User: What surface does this nanobody cover on its target, the bacterial small ribosomal subunit protein bS20?

Target: MPNLKSSKKRARQAIKRTAYNRYWRKTMKTYIKKARKAILAGNLEEARKLVYDAQRMIDKVASKGVIHKREAARRKSRIMGMLAKAEKSMAQTQE

Starting nanobody: QVQLQESGGGLVQAGGSLRLSCAASGNTKRLAIMGWYRQAPGKEREFVAAIFLGGDTFYADSVKGRFTISRDNAKNTVYLQMNSLKPEDTAVYYCASFALDYWGQGTQVTVSS

Computed backbone of the complex, before any changes:
């Protein structure tokens, strides 16, 4: 078993790392939620802006090591795809 | 303006199925995006599924593969087929339309273990 001093240090670092990861994952999810809300509302100008912001935040969170590159790619692909579907649908209702 | 009326909720055992309906009336010609949200007690409303006028669908990860959203444009009705129901699916389900300003009153779905 590790000594008490080494175990205490690892416990403190784990707490800090867990809080760091939770913060950045929550922040990323907030950006994605805002973008999704604008897409579903049909506010395409705002949706494009918020999707751009969400893509940047997803990449930022991945660069911090909080999520894997594959998760980042999946989340960006999903939100971009959702925007594309909304733009297609709104063009149909504008006719 | 649009009016939305949900139906089809109820009590079902885990593993069971329910089909929710949402009938839209009023100025429905240009309803591009319809969706379902749900709210469990003490939680915020969460997105469940959306269907676009062209037929494309989008699902929350928690329901993908178990729930199917569809629409009948002739009847101005949106459906949510819910299969393999779990107790965590227990919530009030709301039909929603364009701009989220058009909401139904909700229908209760209760899944017992």
């Amino acid at each position: 078993m590790p000594n008490l001093k080494s175990s205490k240090k690892r416990a403190r670092q784990a707490i800090k790392r867990t809080a760091y990861n939770r913060y950045w994952r929550k922040t990323m999810k907030t950006y994605i939620k805002k973008a999704r809300k604008a897409i579903l509302a049909g506010n395409l100008e705002e949706a494009r802006k918020l999707v751009y912001d969400a893509q940047r935040m997803i990449d930022k969170v991945a660069s911090k090591g909080v999520i894997h590159k594959r998760e980042a790619a999946r989340r960006k692909s999903r939100i971009m795809g959702m925007l594309a579907k909304a733009e297609k649908s709104m063009a149909q209702t504008q006719e | 303006q649009v009016q939305l009326q949900e139906s089809g909720g109820g009590l079902v055992q885990a593993g069971g199925s329910l089909r929710l309906s949402c009938a839209a009336s009023g100025n429905t010609k240009r309803l591009a995006i319809m969706g379902w949200y749900r709210q469990a007690p003490g939680k915020e409303r969460e997105f469940v599924a959306a269907i676009f006028l062209g037929g494309d669908t989008f699902y929350a990860d928690s329901v993908k593969g178990r729930f199917t959203i569809s629409r009948d444009n002739a009847k101005n009705t949106v459906y949510l087929q819910m299969n393999s129901l779990k107790p965590e699916d227990t919530a009030v389900y709301y039909c929603a339309s364009f701009a989220l300003d058009y909401w139904g009153q909700g229908t209760q779905v209760t899944v017992s273990s």

Model: It covers a helical surface where target L40, M82 and A86 form a nonpolar patch bordered by basic residues such as R78 and K85. Binder I33, F47, F52 and F58 rest on that patch. Numbering is sequential along each chain, not by an antibody scheme. All structures and binding effects here are computed, and only experiments could confirm them.

User: What does R30→S do in the binder's CDR1?

Model: Predicted binding is essentially unchanged, so the parent sequence stays. Neither side chain holds a lasting target contact, although binder A32 gains a backbone hydrogen bond to target S89.

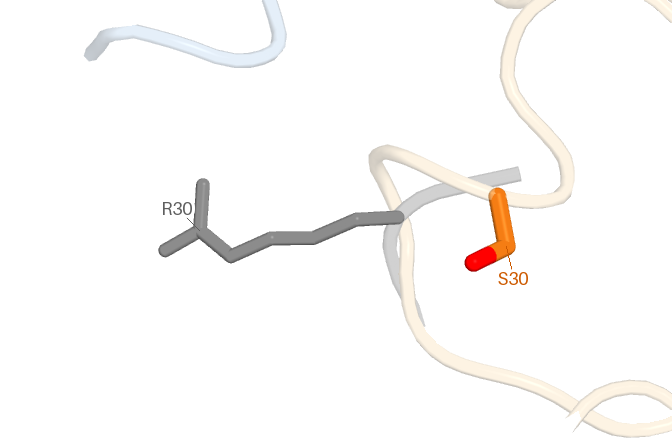
R30→S, with the old binder overlaid on the new pose, the old side chain gray and the new orange; target residues, blue in other close-ups, are too distant to appear. Here and below, any dashes link polar atoms that lie close in one sampled model; the text follows the consensus of the predictions, so the two can differ.

User: And F52→R in CDR2?

Model: Predicted affinity falls sharply. Phenylalanine lies against target K85, A86 and S89, while the variant has no reliable placement. Losing the ring and bringing positive charge near that lysine may both hurt.

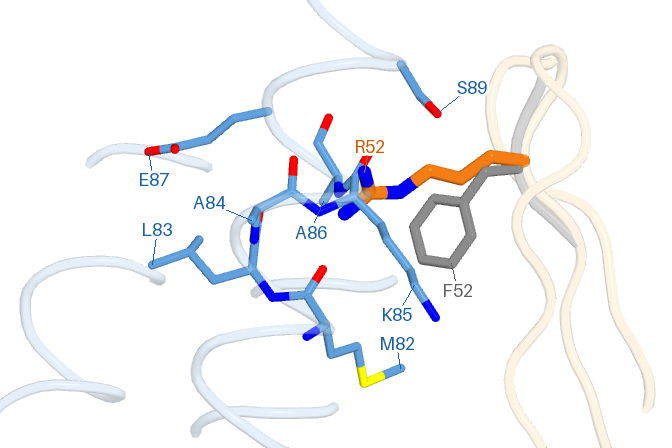
F52→R overlaid on the parent pose, near target M82, K85, A86 and S89.

User: How does L53→I fare?

Model: Predicted binding is about the same, and leucine stays. It only grazes target S89, Q92 and T93; isoleucine sits more closely against them without evident benefit.

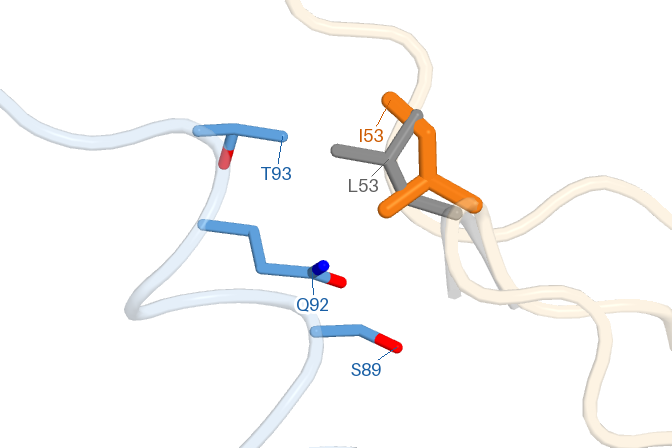
L53→I beside target S89, Q92 and T93.

User: What about F52→H?

Model: Predicted binding is greatly reduced, with no dependable pose to replace phenylalanine's contacts at target K85, A86 and S89. Histidine is aromatic but smaller and more polar, suggesting that a ring alone is insufficient.

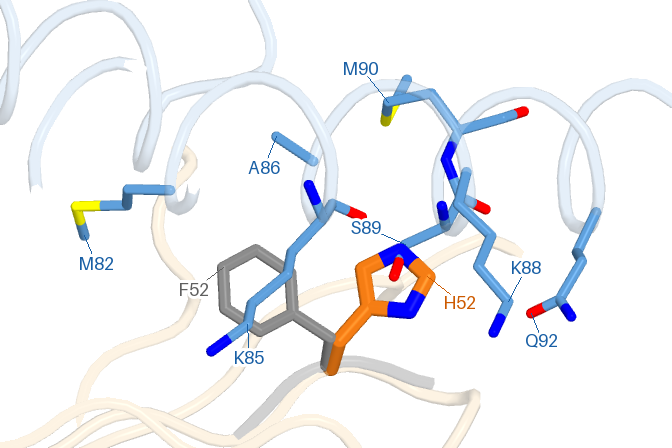
F52→H overlaid on the parent pose, near target M82, K85, A86 and S89.

User: What happens with D56→Q?

Model: Predicted affinity falls. Aspartate rests against target K85, whereas the variant's position is uncertain. Removing a negative charge beside that lysine is a plausible cause.

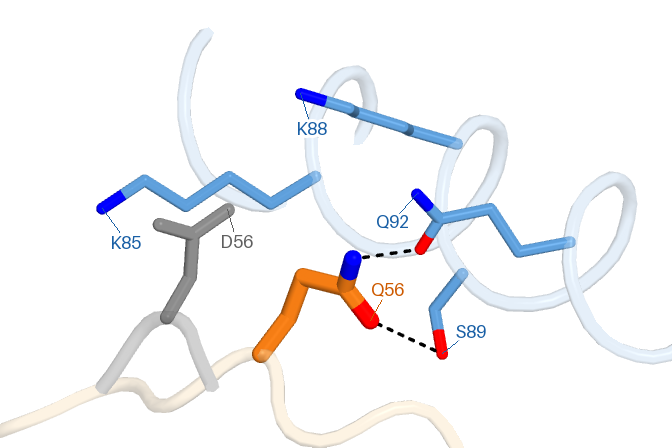
D56→Q with target K85, K88, S89 and Q92.

User: And G54→D?

Model: There is a large fall in predicted affinity. Glycine brushes target S89 and Q92, and the variant cannot be placed reliably. Aspartate may be costly to strip of water here, despite the basic residues nearby.

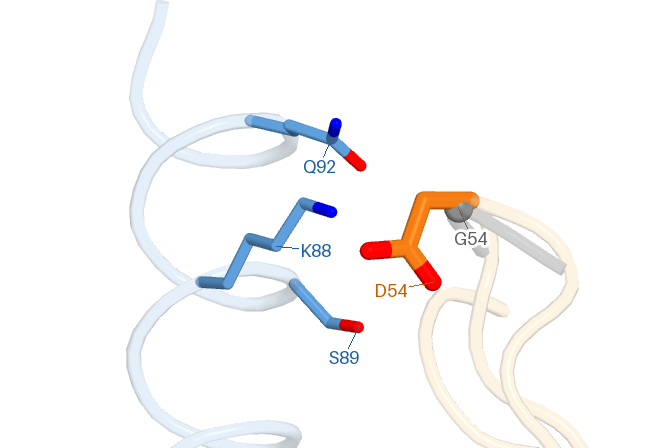
G54→D overlaid on the parent pose, near target K88, S89 and Q92.

User: What does the F52→Q trial show?

Model: Predicted binding is strongly reduced, so the starting design remains the parent sequence. The ring's packing at target K85, A86 and S89 gives way to an uncertain pose. All three replacements are more polar than phenylalanine, pointing to a need for hydrophobic bulk.

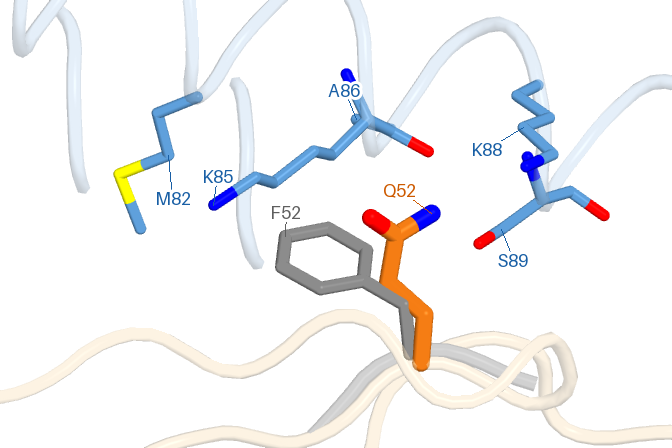
F52→Q overlaid on the parent pose, near target M82, K85, A86 and S89.

User: How about F58→Y?

Model: Predicted affinity rises, and this change enters the parent sequence. Phenylalanine contacts target R78 and M82; tyrosine keeps only M82. Elsewhere, binder F52 reaches target M82, binder A99 meets target M90, and binder D56 forms a salt bridge with target K85.

The salt bridge from binder E44 to target K33 disappears, as do backbone hydrogen bonds from binder T57 and Y59 to target K85 and R78. The added hydroxyl may favor a different seating while the ring still covers the methionine.

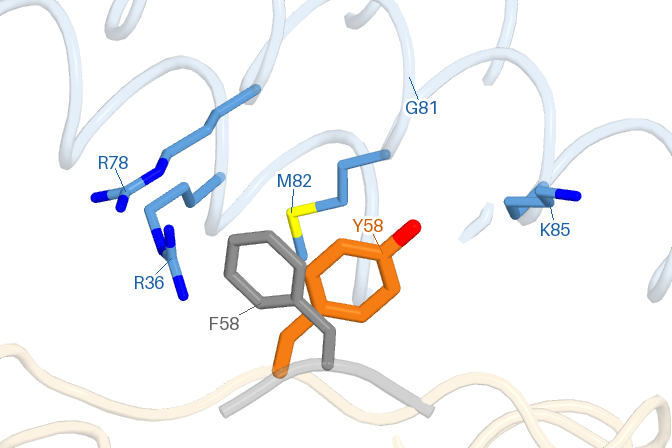
F58→Y among target R36, R78, M82 and K85.

User: What does A32→V do in CDR1?

Model: It reduces predicted binding. Alanine fits against target S89 and M90, while valine touches S89 and T93, and binder A99 also loses target M90. The branched side chain may be too bulky to sit as alanine does.

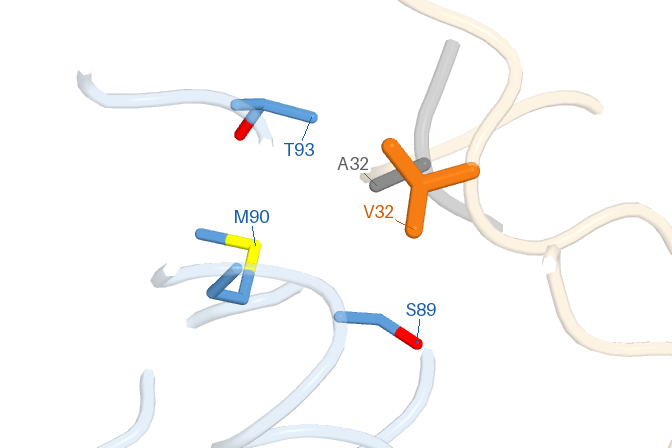
A32→V beside target S89, M90 and T93.

User: And L53→Q?

Model: Predicted affinity falls steeply. Leucine leans on target Q92 in this parent sequence, but the variant has no trustworthy pose. A nonpolar side chain seems preferable, perhaps because it covers the carbon portion of that target residue.

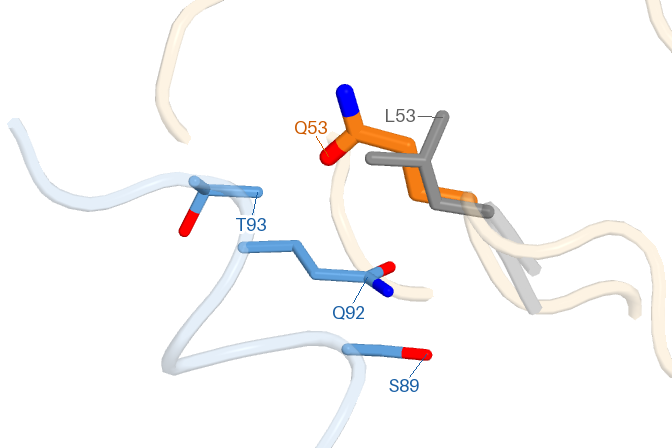
L53→Q beside target S89, Q92 and T93.

User: What comes of D56→E?

Model: Predicted binding holds about level, so aspartate stays. Glutamate still touches target K85 but loses the salt bridge. Together with the glutamine trial on an earlier parent sequence, this suggests that charge matters more than exact pairing geometry.

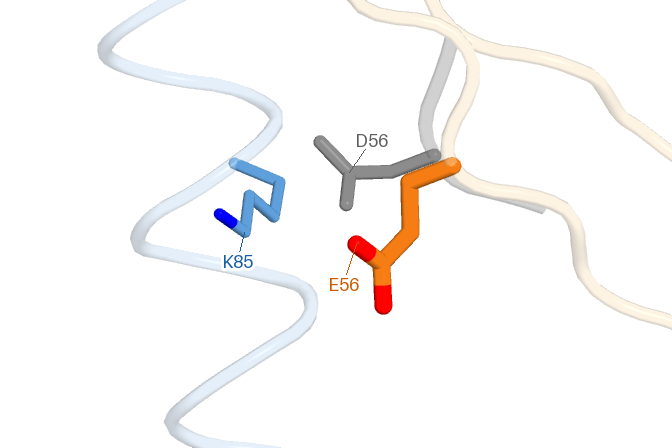
D56→E beside target K85.

User: What about F98→N in CDR3?

Model: Predicted binding is improved, and the change is carried forward. The ring's contact with target L40 goes, and asparagine only skims target A41 and M90. However, binder A99 gains a hydrogen bond between its backbone and that of target A41. Target S89 gains packing from binder L53 and a backbone hydrogen bond from binder G54.

Binder K64 also leaves the like-charged target R78, while binder A99 loses target M90. The benefit probably comes from this resettling more than from asparagine's own contacts.

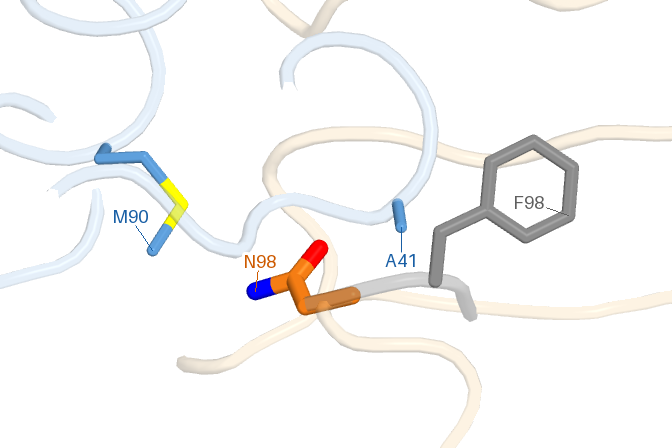
F98→N near target A41 and M90, with the old binder overlaid on the new pose.

User: How does Y59→T fare?

Model: Predicted affinity falls. Tyrosine lightly touches target R36, and threonine has no persistent contact. Binder L53 loses its packing and G54 its hydrogen bond at target S89, so tyrosine may support CDR2 indirectly.

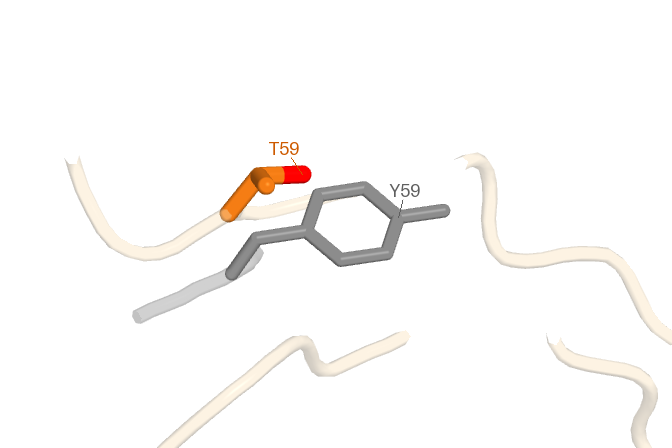
Y59→T, with no target residue near enough to draw.

User: And A99→M?

Model: This leaves predicted binding about unchanged, and alanine is retained. Methionine keeps the backbone bond to target A41 and adds packing against A41 and G42. Binder R30 gains a hydrogen bond to the target T93 backbone, but binder L53 loses packing at target S89, possibly offsetting the gains.

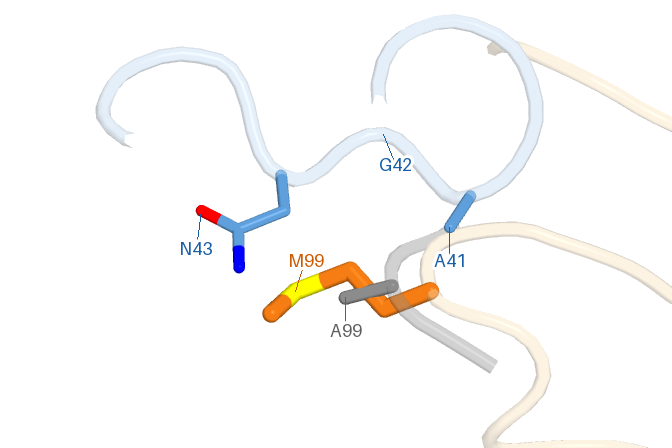
A99→M beside target A41, G42 and N43.

User: What does L53→N do?

Model: Predicted binding is reduced. Asparagine keeps leucine's backbone bond and packing at target S89 but loses target Q92. Binder G54 loses its bond to target S89, although binder A32 reaches target T93. With isoleucine tolerated and both amides disfavored, this position appears to need hydrophobic character.

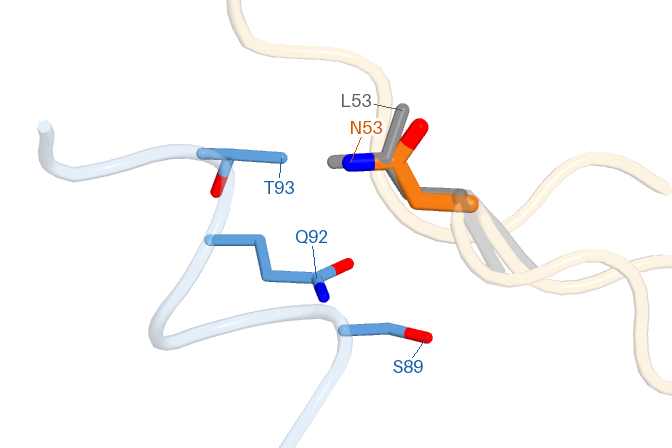
L53→N beside target S89, Q92 and T93.

User: What about G54→L?

Model: Predicted affinity rises, making this the parent sequence. Leucine preserves glycine's backbone bond to target S89 and adds packing against target K88, S89 and Q92, though binder L53 gives up its packing at S89. Leucine probably covers the carbon portions of these polar residues without the cost of burying a charge, although the aspartate trial used an earlier parent sequence.

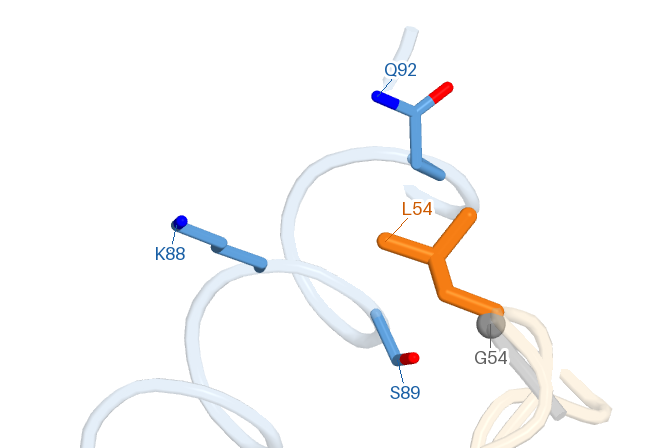
G54→L beside target K88, S89 and Q92.

User: And A32→T?

Model: Predicted affinity falls, so alanine remains. Threonine keeps target M90 but trades S89 for T93. Valine and threonine differ in polarity yet share a branched shape, suggesting that space is the constraint.

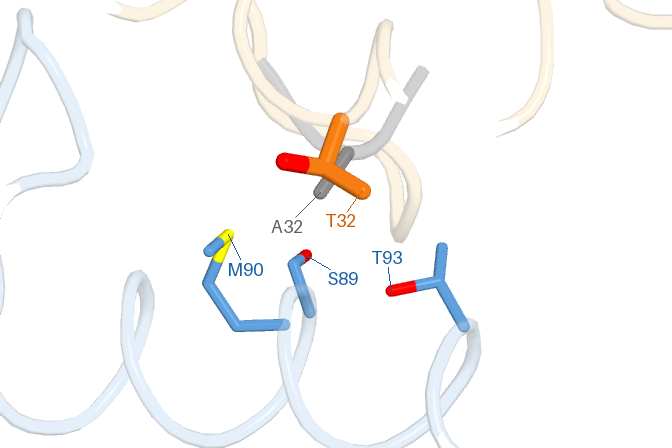
A32→T beside target S89, M90 and T93.

User: Which design comes out best overall?

Model: The one combining F58→Y, F98→N and G54→L. Its predicted binding is greatly improved over the start, and its interface is modelled with confidence.

Final nanobody: QVQLQESGGGLVQAGGSLRLSCAASGNTKRLAIMGWYRQAPGKEREFVAAIFLLGDTYYADSVKGRFTISRDNAKNTVYLQMNSLKPEDTAVYYCASNALDYWGQGTQVTVSS

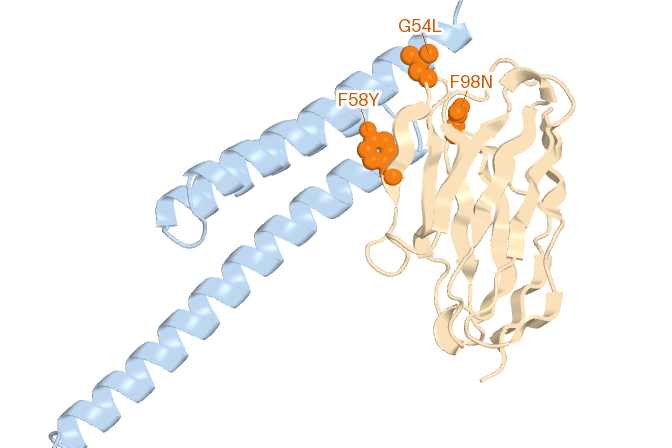
The final complex, with the target pale blue, the binder pale orange and the side chains that differ from the start as orange spheres.

User: What does this target want from a binder?

Model: The predictions favor a largely hydrophobic CDR2 along the target helix from M82 to Q92. Binder F52 and Y58 supply rings over target M82, binder L53 and L54 provide nonpolar packing and backbone bonds to target S89, and an acidic residue at binder 56 faces target K85.

Beside target S89 and M90, they favor a small alanine at binder 32. Binder I33, F47, A99 and L100 cover target L40 and A41, with the A99 backbone bonded to L40 in the final model; of those four, only 99 is varied in these trials. Asparagine is preferred to phenylalanine at binder 98, and tyrosine to threonine at 59, apparently for indirect reasons.

In the binder, the predictions argue against polar replacements at 52 or 53, aspartate at 54, loss of the charge at 56 and branching at 32.